Target, the RteC protein from Bacteroidaceae: MASRKSLKKTVNYITELAIGLCFMESAQASAEKRDAYSQLFFQIVNLRNDIISRISHTEPGSVKLFYKKLRTDFNAEVDNVFKKLEELAK

Starting nanobody binder, numbered sequentially along the chain: QVQLQESGGGLVQPGGSLRLSCAASGFTFNTLMSSWVRQAPGEGREWVSSIFSRTGITWYADSVKGRFTIARDNVKNTLYLLMDSLKSDDTAVYYCAKLVEGPNGSPVIYWGQGTQVTVSS

Computed backbone of the complex, before any changes:
Amino acid sequence: MASRKSLKKTVNYITELAIGLCFMESAQASAEKRDAYSQLFFQIVNLRNDIISRISHTEPGSVKLFYKKLRTDFNAEVDNVFKKLEELAK
Amino acid sequence: QVQLQESGGGLVQPGGSLRLSCAASGFTFNTLMSSWVRQAPGEGREWVSSIFSRTGITWYADSVKGRFTIARDNVKNTLYLLMDSLKSDDTAVYYCAKLVEGPNGSPVIYWGQGTQVTVSS
């Protein structure tokens, strides 16, 4: 219970930071990049919704393996988001 | 129809204060983040401040940190920017913006029309 609540807080915090950074960049970006930033906003929102949903729906099998995969998937997608933000800022 | 309308801008002396308001109407979707962005004559847009709807966490650009405060009134559906210790460098048109989650989960950014702030002797 406490670890699920703590994980939800972490996911929401990190995805909110990503949304904030995405907005800061998009607000200062050229018009030609607007579609790319819109796609990235969509990606961040989908990531949050997917991970939050999975936290609430435990799969059969080991609880440790479930959260290990969920954490691995989340971290990989977060890395992808920040790499895209870095590339768009150039 | 979604509308954002800024108000509260004007002419003020250096060191003065202003409170900007942004009234939101017609929103039927969840707001993710509300922001203030400014644009000085002949310059690009500069992000000023944001507040996250879910957590209430606030962010500020370094240029305004300690002087400006973003706040919201969820009952009145109004965003505020309290500006203190104003400098000539703060002269700009100030826009409010809202990032919302649309009907298919697609994010949409709504912009207001802007309100002029002029800091001059």
């Amino acid at each position: 219970m406490a670890s699920r609540k703590s994980l939800k807080k972490t996911v929401n915090y990190i995805t909110e930071l990503a949304i904030g950074l995405c907005f800061m960049e998009s607000a200062q970006a050229s018009a030609e990049k607007r579609d790319a930033y819109s796609q990235l906003f969509f990606q961040i929102v989908n990531l949050r919704n997917d991970i939050i949903s999975r936290i609430s729906h435990t799969e059969p099998g080991s609880v440790k393996l479930f959260y290990k995969k969920l954490r691995t998937d989340f971290n990989a997608e977060v890395d992808n988001v920040f790499k895209k933000l870095e590339e768009l800022a150039k | 129809q979604v509308q954002l309308q800024e108000s509260g801008g004007g002419l003020v002396q250096p060191g003065g204060s202003l409170r900007l308001s942004c009234a939101a109407s017609g929103f039927t979707f969840n707001t993710l983040m509300s922001s203030w962005v400014r644009q000085a004559p002949g310059e690009g847009r500069e992000w000023v401040s944001s507040i996250f709807s879910r957590t209430g966490i606030t962010w500020y650009a370094d240029s305004v940190k300690g002087r400006f405060t973003i706040a919201r009134d969820n009952v009145k559906n109004t965003l505020y920017l309290l500006m203190d210790s104003l400098k000539s460098d703060d002269t700009a048109v100030y826009y409010c913006a809202k990032l919302v989650e649309g009907p298919n989960g697609s994010p949409v950014i709504y912009w207001g029309q802007g309100t002029q702030v002029t800091v001059s002797s």

Nothing here has been assayed: all structures and effects on binding are computed predictions.

## Candidate 1

Q: Does the binder mutation S106K, in CDR3, strengthen, weaken or preserve binding relative to the starting design?

A: It strengthens predicted binding. Ser106 only grazes the target's Phe42, whereas Lys106 rests against it, probably because lysine's long hydrocarbon stem can cover part of the ring. This candidate becomes the reference, the best design so far, on which further mutations are made.

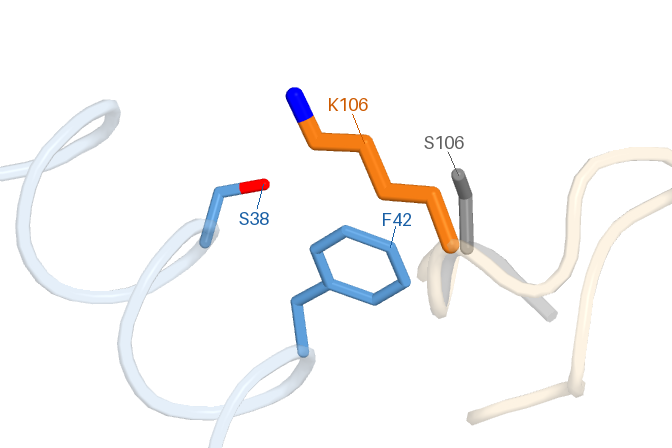
S106K beside target Ser38 and Phe42, with the old side chain in gray, the new one in orange and target residues in blue. Dashes in these pictures mark polar contacts in a single prediction; the text follows the consensus of the predictions, so the two can differ.

## Candidate 2

Q: How do M33V in CDR1, F52L in CDR2 and the reversion K106S together alter the interaction with the target?

A: The predicted interaction is greatly enhanced. Binder position 33 shifts from target Phe23 to Ile19, while position 52 keeps target Glu16 and trades Gly20 for Leu17. The binder's Leu32 also reaches target Ile19, and its Ser53 gains a backbone hydrogen bond with target Glu16. Some packing on target Met24, Phe41 and Phe42 is lost.

Smaller hydrophobic side chains may let the loops settle closer to the helix, though no mutation can be credited alone. All three pass into the new reference.

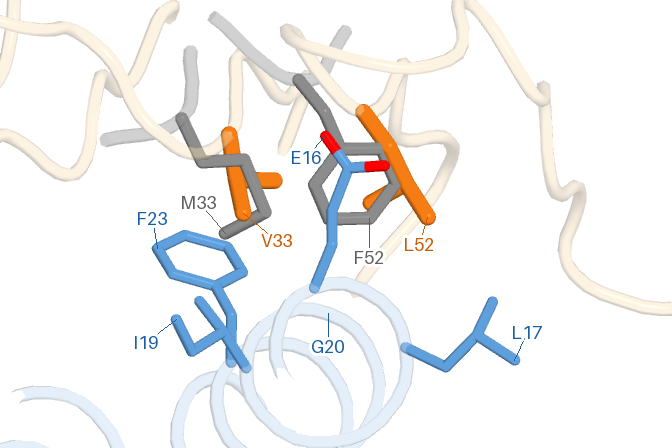
F52L and M33V with target Glu16, Leu17, Ile19, Gly20 and Phe23.

## Candidate 3

Q: In terms of binding, is G105Q in CDR3 an improvement or a regression over the reference?

A: Neither; it is predicted to perform on par. Gly105 skims target Phe42 and Val45, while Gln105 lies against target Asn49 and hydrogen-bonds to it. That bond may merely replace one with water. The mutation is not kept.

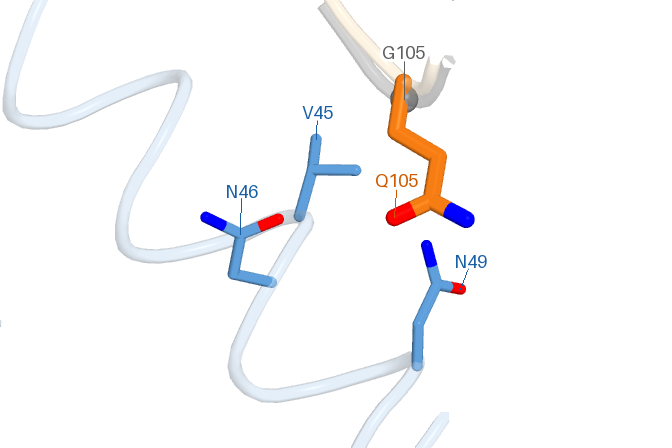
G105Q with target Val45, Asn46 and Asn49.

## Candidate 4

Q: If L32V, S35I and A97R were made, would the binder lose grip on the target?

A: Yes, its predicted grip loosens sharply. In the reference, Leu32 touches target Ile19, and Ser35 and Ala97 both meet target Phe23. The candidate has no reliably modelled pose. A long, charged arginine may crowd that ring, but the other mutations could contribute. The reference stands.

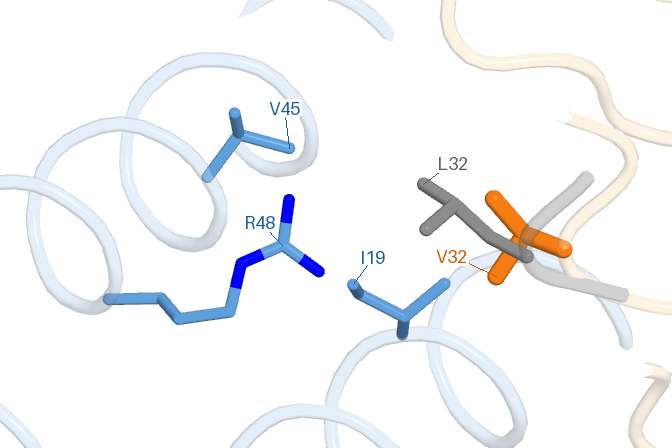
L32V with target Ile19, Val45 and Arg48.

## Candidate 5

Q: What is your best estimate: does L52R in CDR2 strengthen, weaken or preserve binding?

A: It weakens binding greatly, by the computed estimate. Leu52 lies against target Glu16 and Leu17, and with arginine no dependable complex emerges. A salt bridge to the glutamate might look attractive, but this spot seems to need nonpolar packing against the helix. Leucine stays.

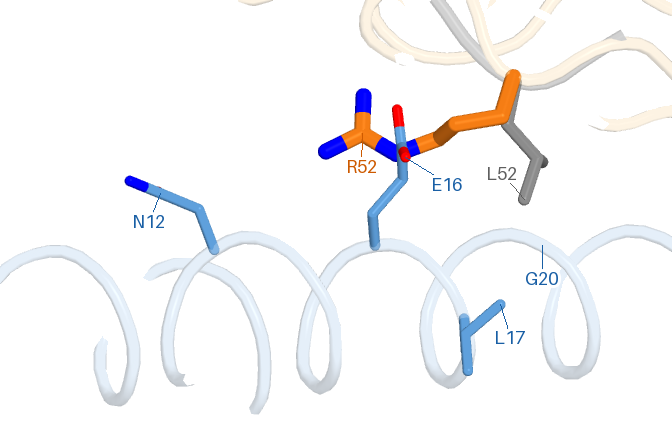
L52R laid onto the reference's pose, with target Asn12, Glu16, Leu17 and Gly20.

## Candidate 6

Q: How does I57V in CDR2 alter the interaction between binder and target?

A: The modelled interaction is diminished. Ile57 leans on target Tyr13, while valine, one carbon smaller, holds no lasting contact. Lost reach is the likely cost, and new packing elsewhere on target Ala27 and Phe41 does not offset it. Isoleucine stays.

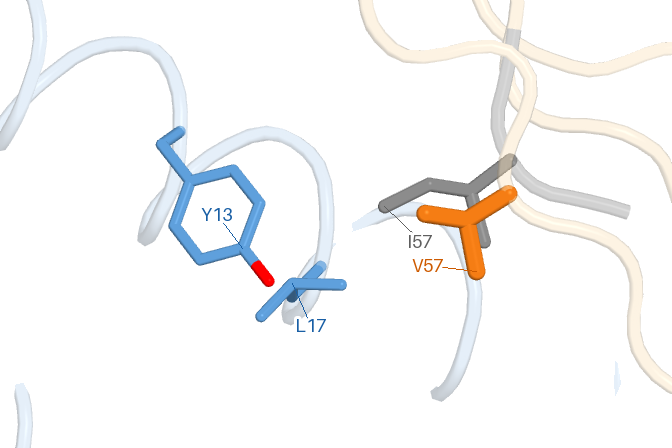
I57V with target Tyr13 and Leu17.

## Candidate 7

Q: Is L52H an improvement or a regression in binding over the reference?

A: A large predicted regression. Leucine's fit against target Glu16 and Leu17 gives way to an uncertain placement of the binder. Histidine's flat, polar ring is presumably a poor substitute for a branched hydrocarbon, and it is not kept.

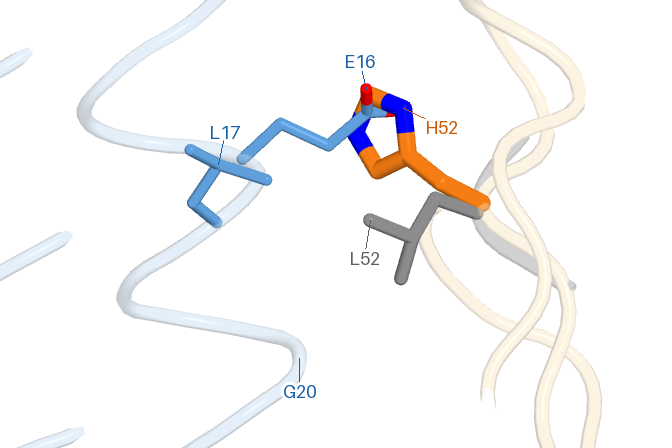
L52H laid onto the reference's pose, with target Glu16, Leu17 and Gly20.

## Candidate 8

Q: Would a binder carrying L52E lose grip on the target?

A: Yes, its grip is expected to loosen greatly. No trustworthy pose is found. Glutamate would put a negative charge where leucine touches the target's own Glu16, so repulsion may add to the loss of nonpolar packing. The reference is unchanged.

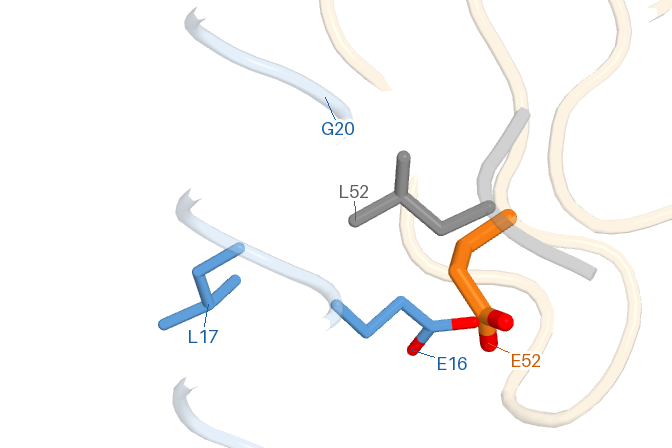
L52E laid onto the reference's pose, with target Glu16, Leu17 and Gly20.

## Candidate 9

Q: Do R54H, E101A, P107M and I109V together strengthen, weaken or preserve binding?

A: They weaken predicted binding severely. Glu101 in CDR3 forms a salt bridge with target Arg48, hydrogen-bonds to Asn49 and touches Val45; alanine does none of this. His54 keeps a backbone hydrogen bond with target Glu16, although the binder's Ser53 loses its own. Met107 adds contact with target Val45, and Val109 still meets target Phe23.

Losing the glutamate's polar contacts is a plausible cause, but it is not tested alone. None of the mutations is kept.

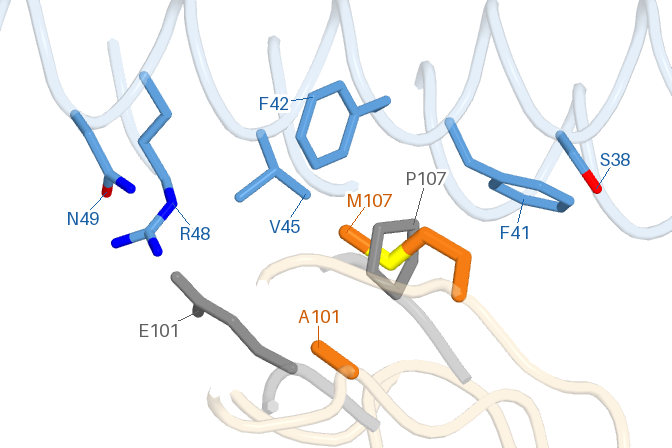
P107M and E101A with target Phe41, Phe42, Val45, Arg48 and Asn49.

## Candidate 10

Q: How does L52Y alter the interaction with the target?

A: The computed interaction is greatly diminished. With tyrosine replacing the leucine that sits on target Glu16 and Leu17, the binder cannot be placed reliably. The starting design does dock with phenylalanine here, so the added hydroxyl, through its length or polarity, may matter beyond the ring's bulk. Leucine remains.

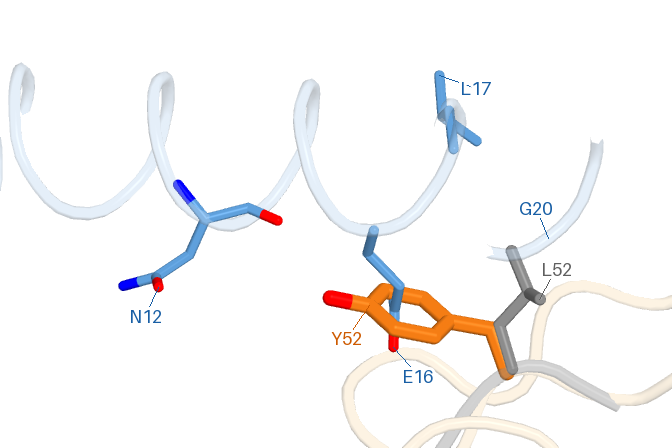
L52Y laid onto the reference's pose, with target Asn12, Glu16, Leu17 and Gly20.

## Candidate 11

Q: Is the combination of L32Y, L52E and I109T an improvement or a regression?

A: A large regression in predicted binding. The original side chains make nonpolar contact with target Ile19, Leu17 and Phe23, respectively, and the candidate has no clear pose. L52E is already damaging alone and may suffice to explain this, so little is learned about the other two. The reference holds.

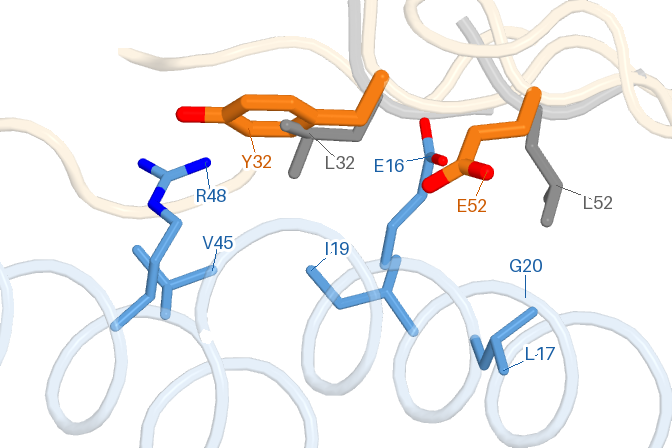
L52E and L32Y laid onto the reference's pose, with target Glu16, Leu17, Ile19 and Val45.

## Candidate 12

Q: If S50I, T55M, I57W and P107A were made, would the binder lose grip?

A: No, its predicted grip tightens. In CDR2, Ile50 presses on target Phe23 and Met24, where serine only brushes the former. Trp57 extends isoleucine's contact with target Tyr13 to Glu16 and Leu17. Met55 keeps threonine's packing and backbone hydrogen bond but gives up its side-chain bond to target Glu16. In CDR3, Ala107 only skims target Phe41 and Val45, whereas proline sits against Phe41 and Phe42.

The broader CDR2 packing is a tempting explanation, but this candidate cannot separate the four mutations. All enter the new reference.

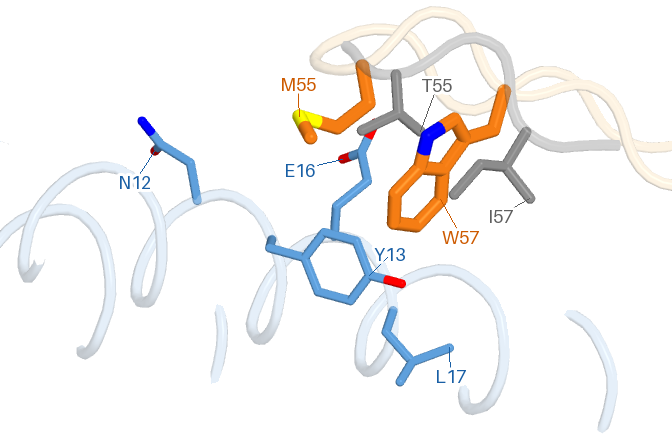
T55M and I57W with target Asn12, Tyr13, Glu16 and Leu17.

## Candidate 13

Q: Would you expect V33N, I50S and N104D to strengthen, weaken or preserve binding?

A: They weaken it greatly, by this prediction. Val33 and Ile50 both bear on target Phe23, which Asn33 and Ser50 scarcely reach. Asp104 loses asparagine's faint contact with target Phe42 and Asn46. Since earlier references tolerate Ser50, the polar Asn33 facing a hydrophobic patch is a reasonable suspect, though unproven. The reference stands.

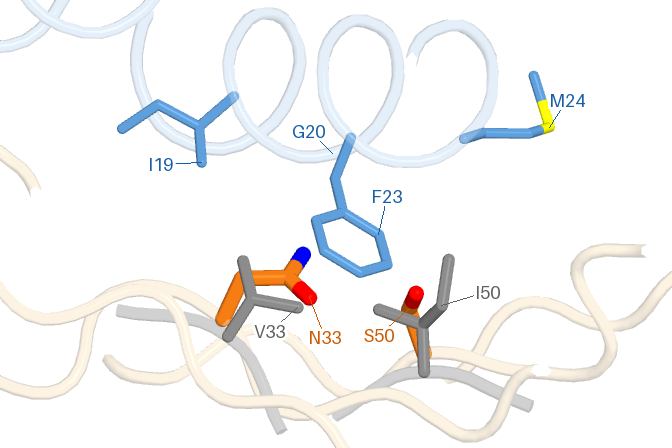
V33N and I50S with target Ile19, Gly20, Phe23 and Met24.

## Candidate 14

Q: How do I50V, W57K, N104I and A107Q alter the interaction?

A: The predicted interaction is sharply diminished, and no convincing complex forms. Lysine replaces the broad ring covering target Tyr13, Glu16 and Leu17, and valine shortens the side chain on target Phe23 and Met24. These losses may matter more than the changes at the lightly engaged binder positions 104 and 107. Nothing is carried forward.

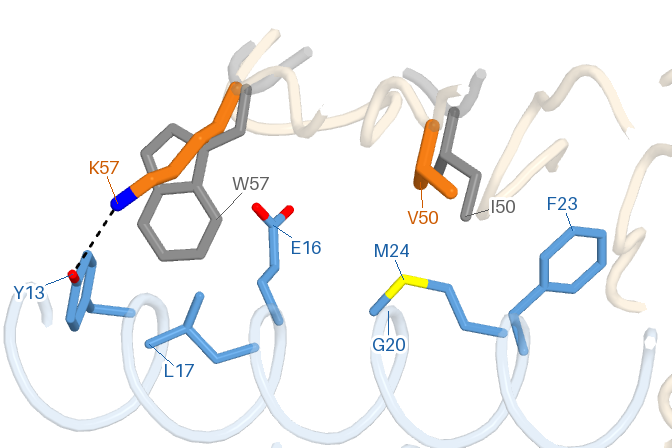
W57K and I50V with target Tyr13, Glu16, Leu17, Phe23 and Met24.

## Candidate 15

Q: Do L52H, G105T and I109F amount to an improvement or a regression?

A: A large computed regression, with the binder's placement unresolved. In this reference, Leu52 fits against target Glu16, Ile19 and Gly20, Ile109 meets target Phe23 and Phe41, and Gly105 makes only glancing contact. L52H alone is harmful in candidate 7 and probably is here too, masking the other mutations' effects. All are dropped.

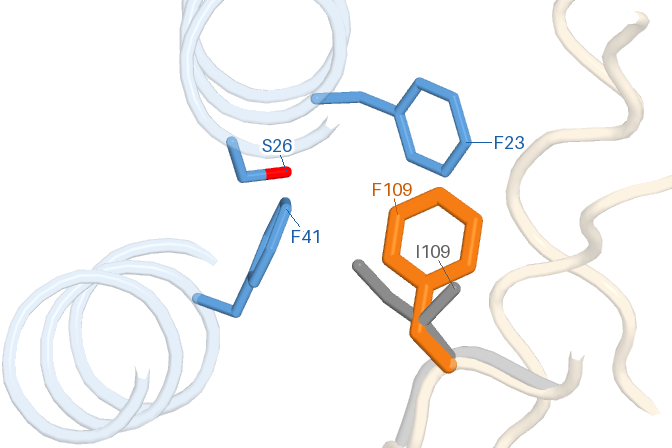
I109F laid onto the reference's pose, with target Phe23, Ser26 and Phe41.

## Candidate 16

Q: Would L32H, G56K and L99W cost the binder its grip?

A: Yes, its modelled grip loosens greatly, leaving no credible pose. Leu99 in CDR3 nestles among target Ile19, Phe23 and Phe41, where tryptophan may be too large. Leu32 and Gly56 hardly touch the target, although replacing them could disturb their loops. The reference is retained.

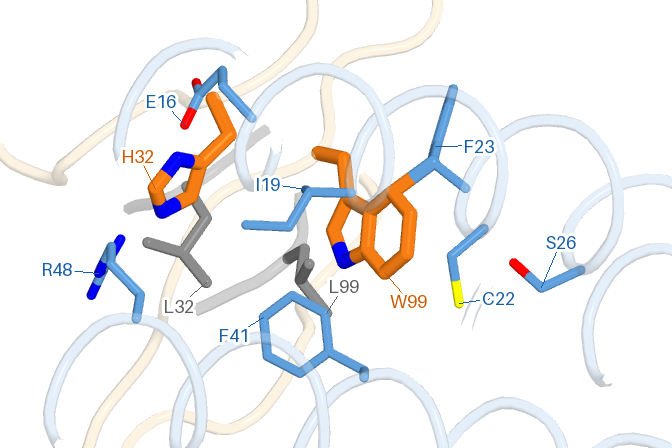
L99W and L32H with target Ile19, Phe23, Phe41 and Arg48.

## Candidate 17

Q: By your estimate, do L52F, R54S and G105E strengthen, weaken or preserve binding?

A: They weaken predicted binding greatly. Phe52 touches the same target residues as leucine. Ser54 adds a hydrogen bond to target Glu16 and removes a positive charge near target Arg48. Glu105, replacing a barely engaged glycine, forms a salt bridge with target Lys8 and reaches the target's Arg48, Ile52 and Ser56.

These contacts sound favorable, but they belong to a different pose and do not explain the result. The mutations are not kept.

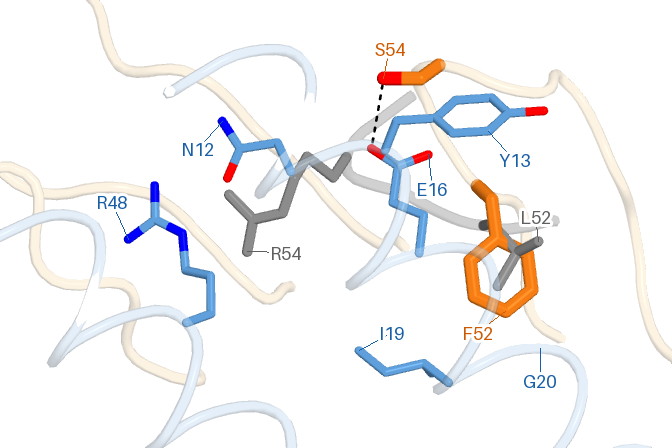
L52F and R54S with target Asn12, Glu16, Ile19, Gly20 and Arg48.

## Candidate 18

Q: How do the reversions I50S, M55T and W57I alter the interaction?

A: They leave the predicted interaction essentially unaltered. Ser50 gives up packing on target Phe23 and Met24, and Ile57 holds only target Tyr13. In return, Thr55 regains its side-chain hydrogen bond to target Glu16, and the binder's Leu32 and Val33 return to target Ile19.

This design is candidate 2 plus P107A alone, suggesting that alanine supplies much of candidate 12's gain, although its sparse contacts do not show why. The reference stays.

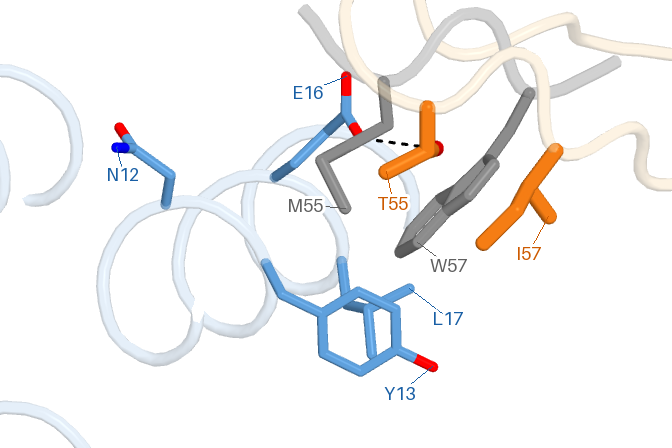
M55T and W57I with target Asn12, Tyr13, Glu16 and Leu17.

## Candidate 19

Q: Are the reversions I50S, W57I and A107P together an improvement or a regression?

A: A regression in predicted binding. Ser50 and Ile57 shed the same contacts as in candidate 18, while Pro107 regains packing on target Phe41 and Phe42. The two candidates differ only at binder positions 55 and 107. This again points toward Ala107, perhaps because proline constrains the loop, though Met55 could also play a part. The reference is kept.

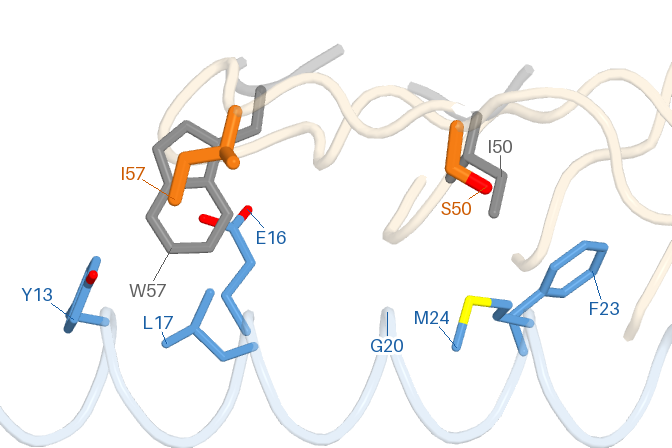
W57I and I50S with target Tyr13, Glu16, Leu17, Phe23 and Met24.

## The final design

Candidate 12 is the best overall and is predicted to bind far better than the start, with a confidently modelled interface. It carries M33V, S50I, F52L, T55M, I57W and P107A.

Final sequence: QVQLQESGGGLVQPGGSLRLSCAASGFTFNTLVSSWVRQAPGEGREWVSIILSRMGWTWYADSVKGRFTIARDNVKNTLYLLMDSLKSDDTAVYYCAKLVEGPNGSAVIYWGQGTQVTVSS

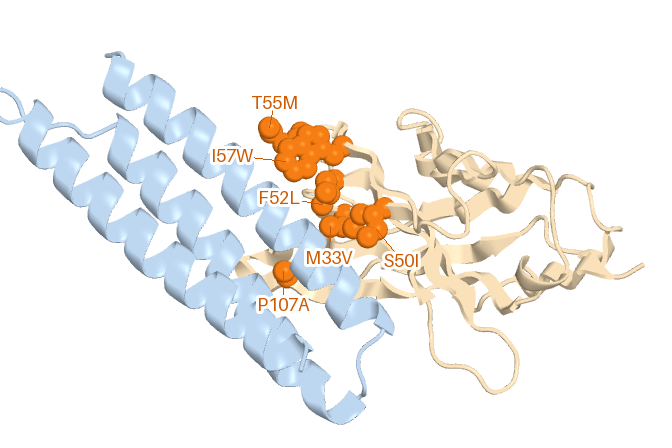
The whole final complex, with the target in pale blue, the binder in pale orange and side chains that differ from the start as orange spheres.

## What this target wants

The predictions favor nonpolar cover for the helical surface around target Ile19, Gly20, Phe23, Met24 and Phe41. The binder supplies it chiefly through the aliphatic Val33, Ile50, Leu52, Leu99 and Ile109, with the small Ser35 and the aromatic Trp47 and Trp59 alongside. The clearest preference is for leucine at binder position 52. Position 57 favors a hydrophobic side chain long enough to reach target Tyr13, either isoleucine or tryptophan, and position 107 appears to favor alanine over proline.

Around this core, the favored designs keep the binder's Glu101 near target Arg48 and Asn49, and CDR2 hydrogen-bonded to target Glu16. The framework's Arg45 and Trp47 add hydrogen bonds around target Ala27 and Gln28.

The predictions argue against charged residues or polar rings at binder position 52, and against valine at 57. Less certainly, because the mutations come in groups, they disfavor added polarity or much greater bulk around target Phe23, and removal of the binder's Glu101. Extra contacts alone do not ensure better predicted binding.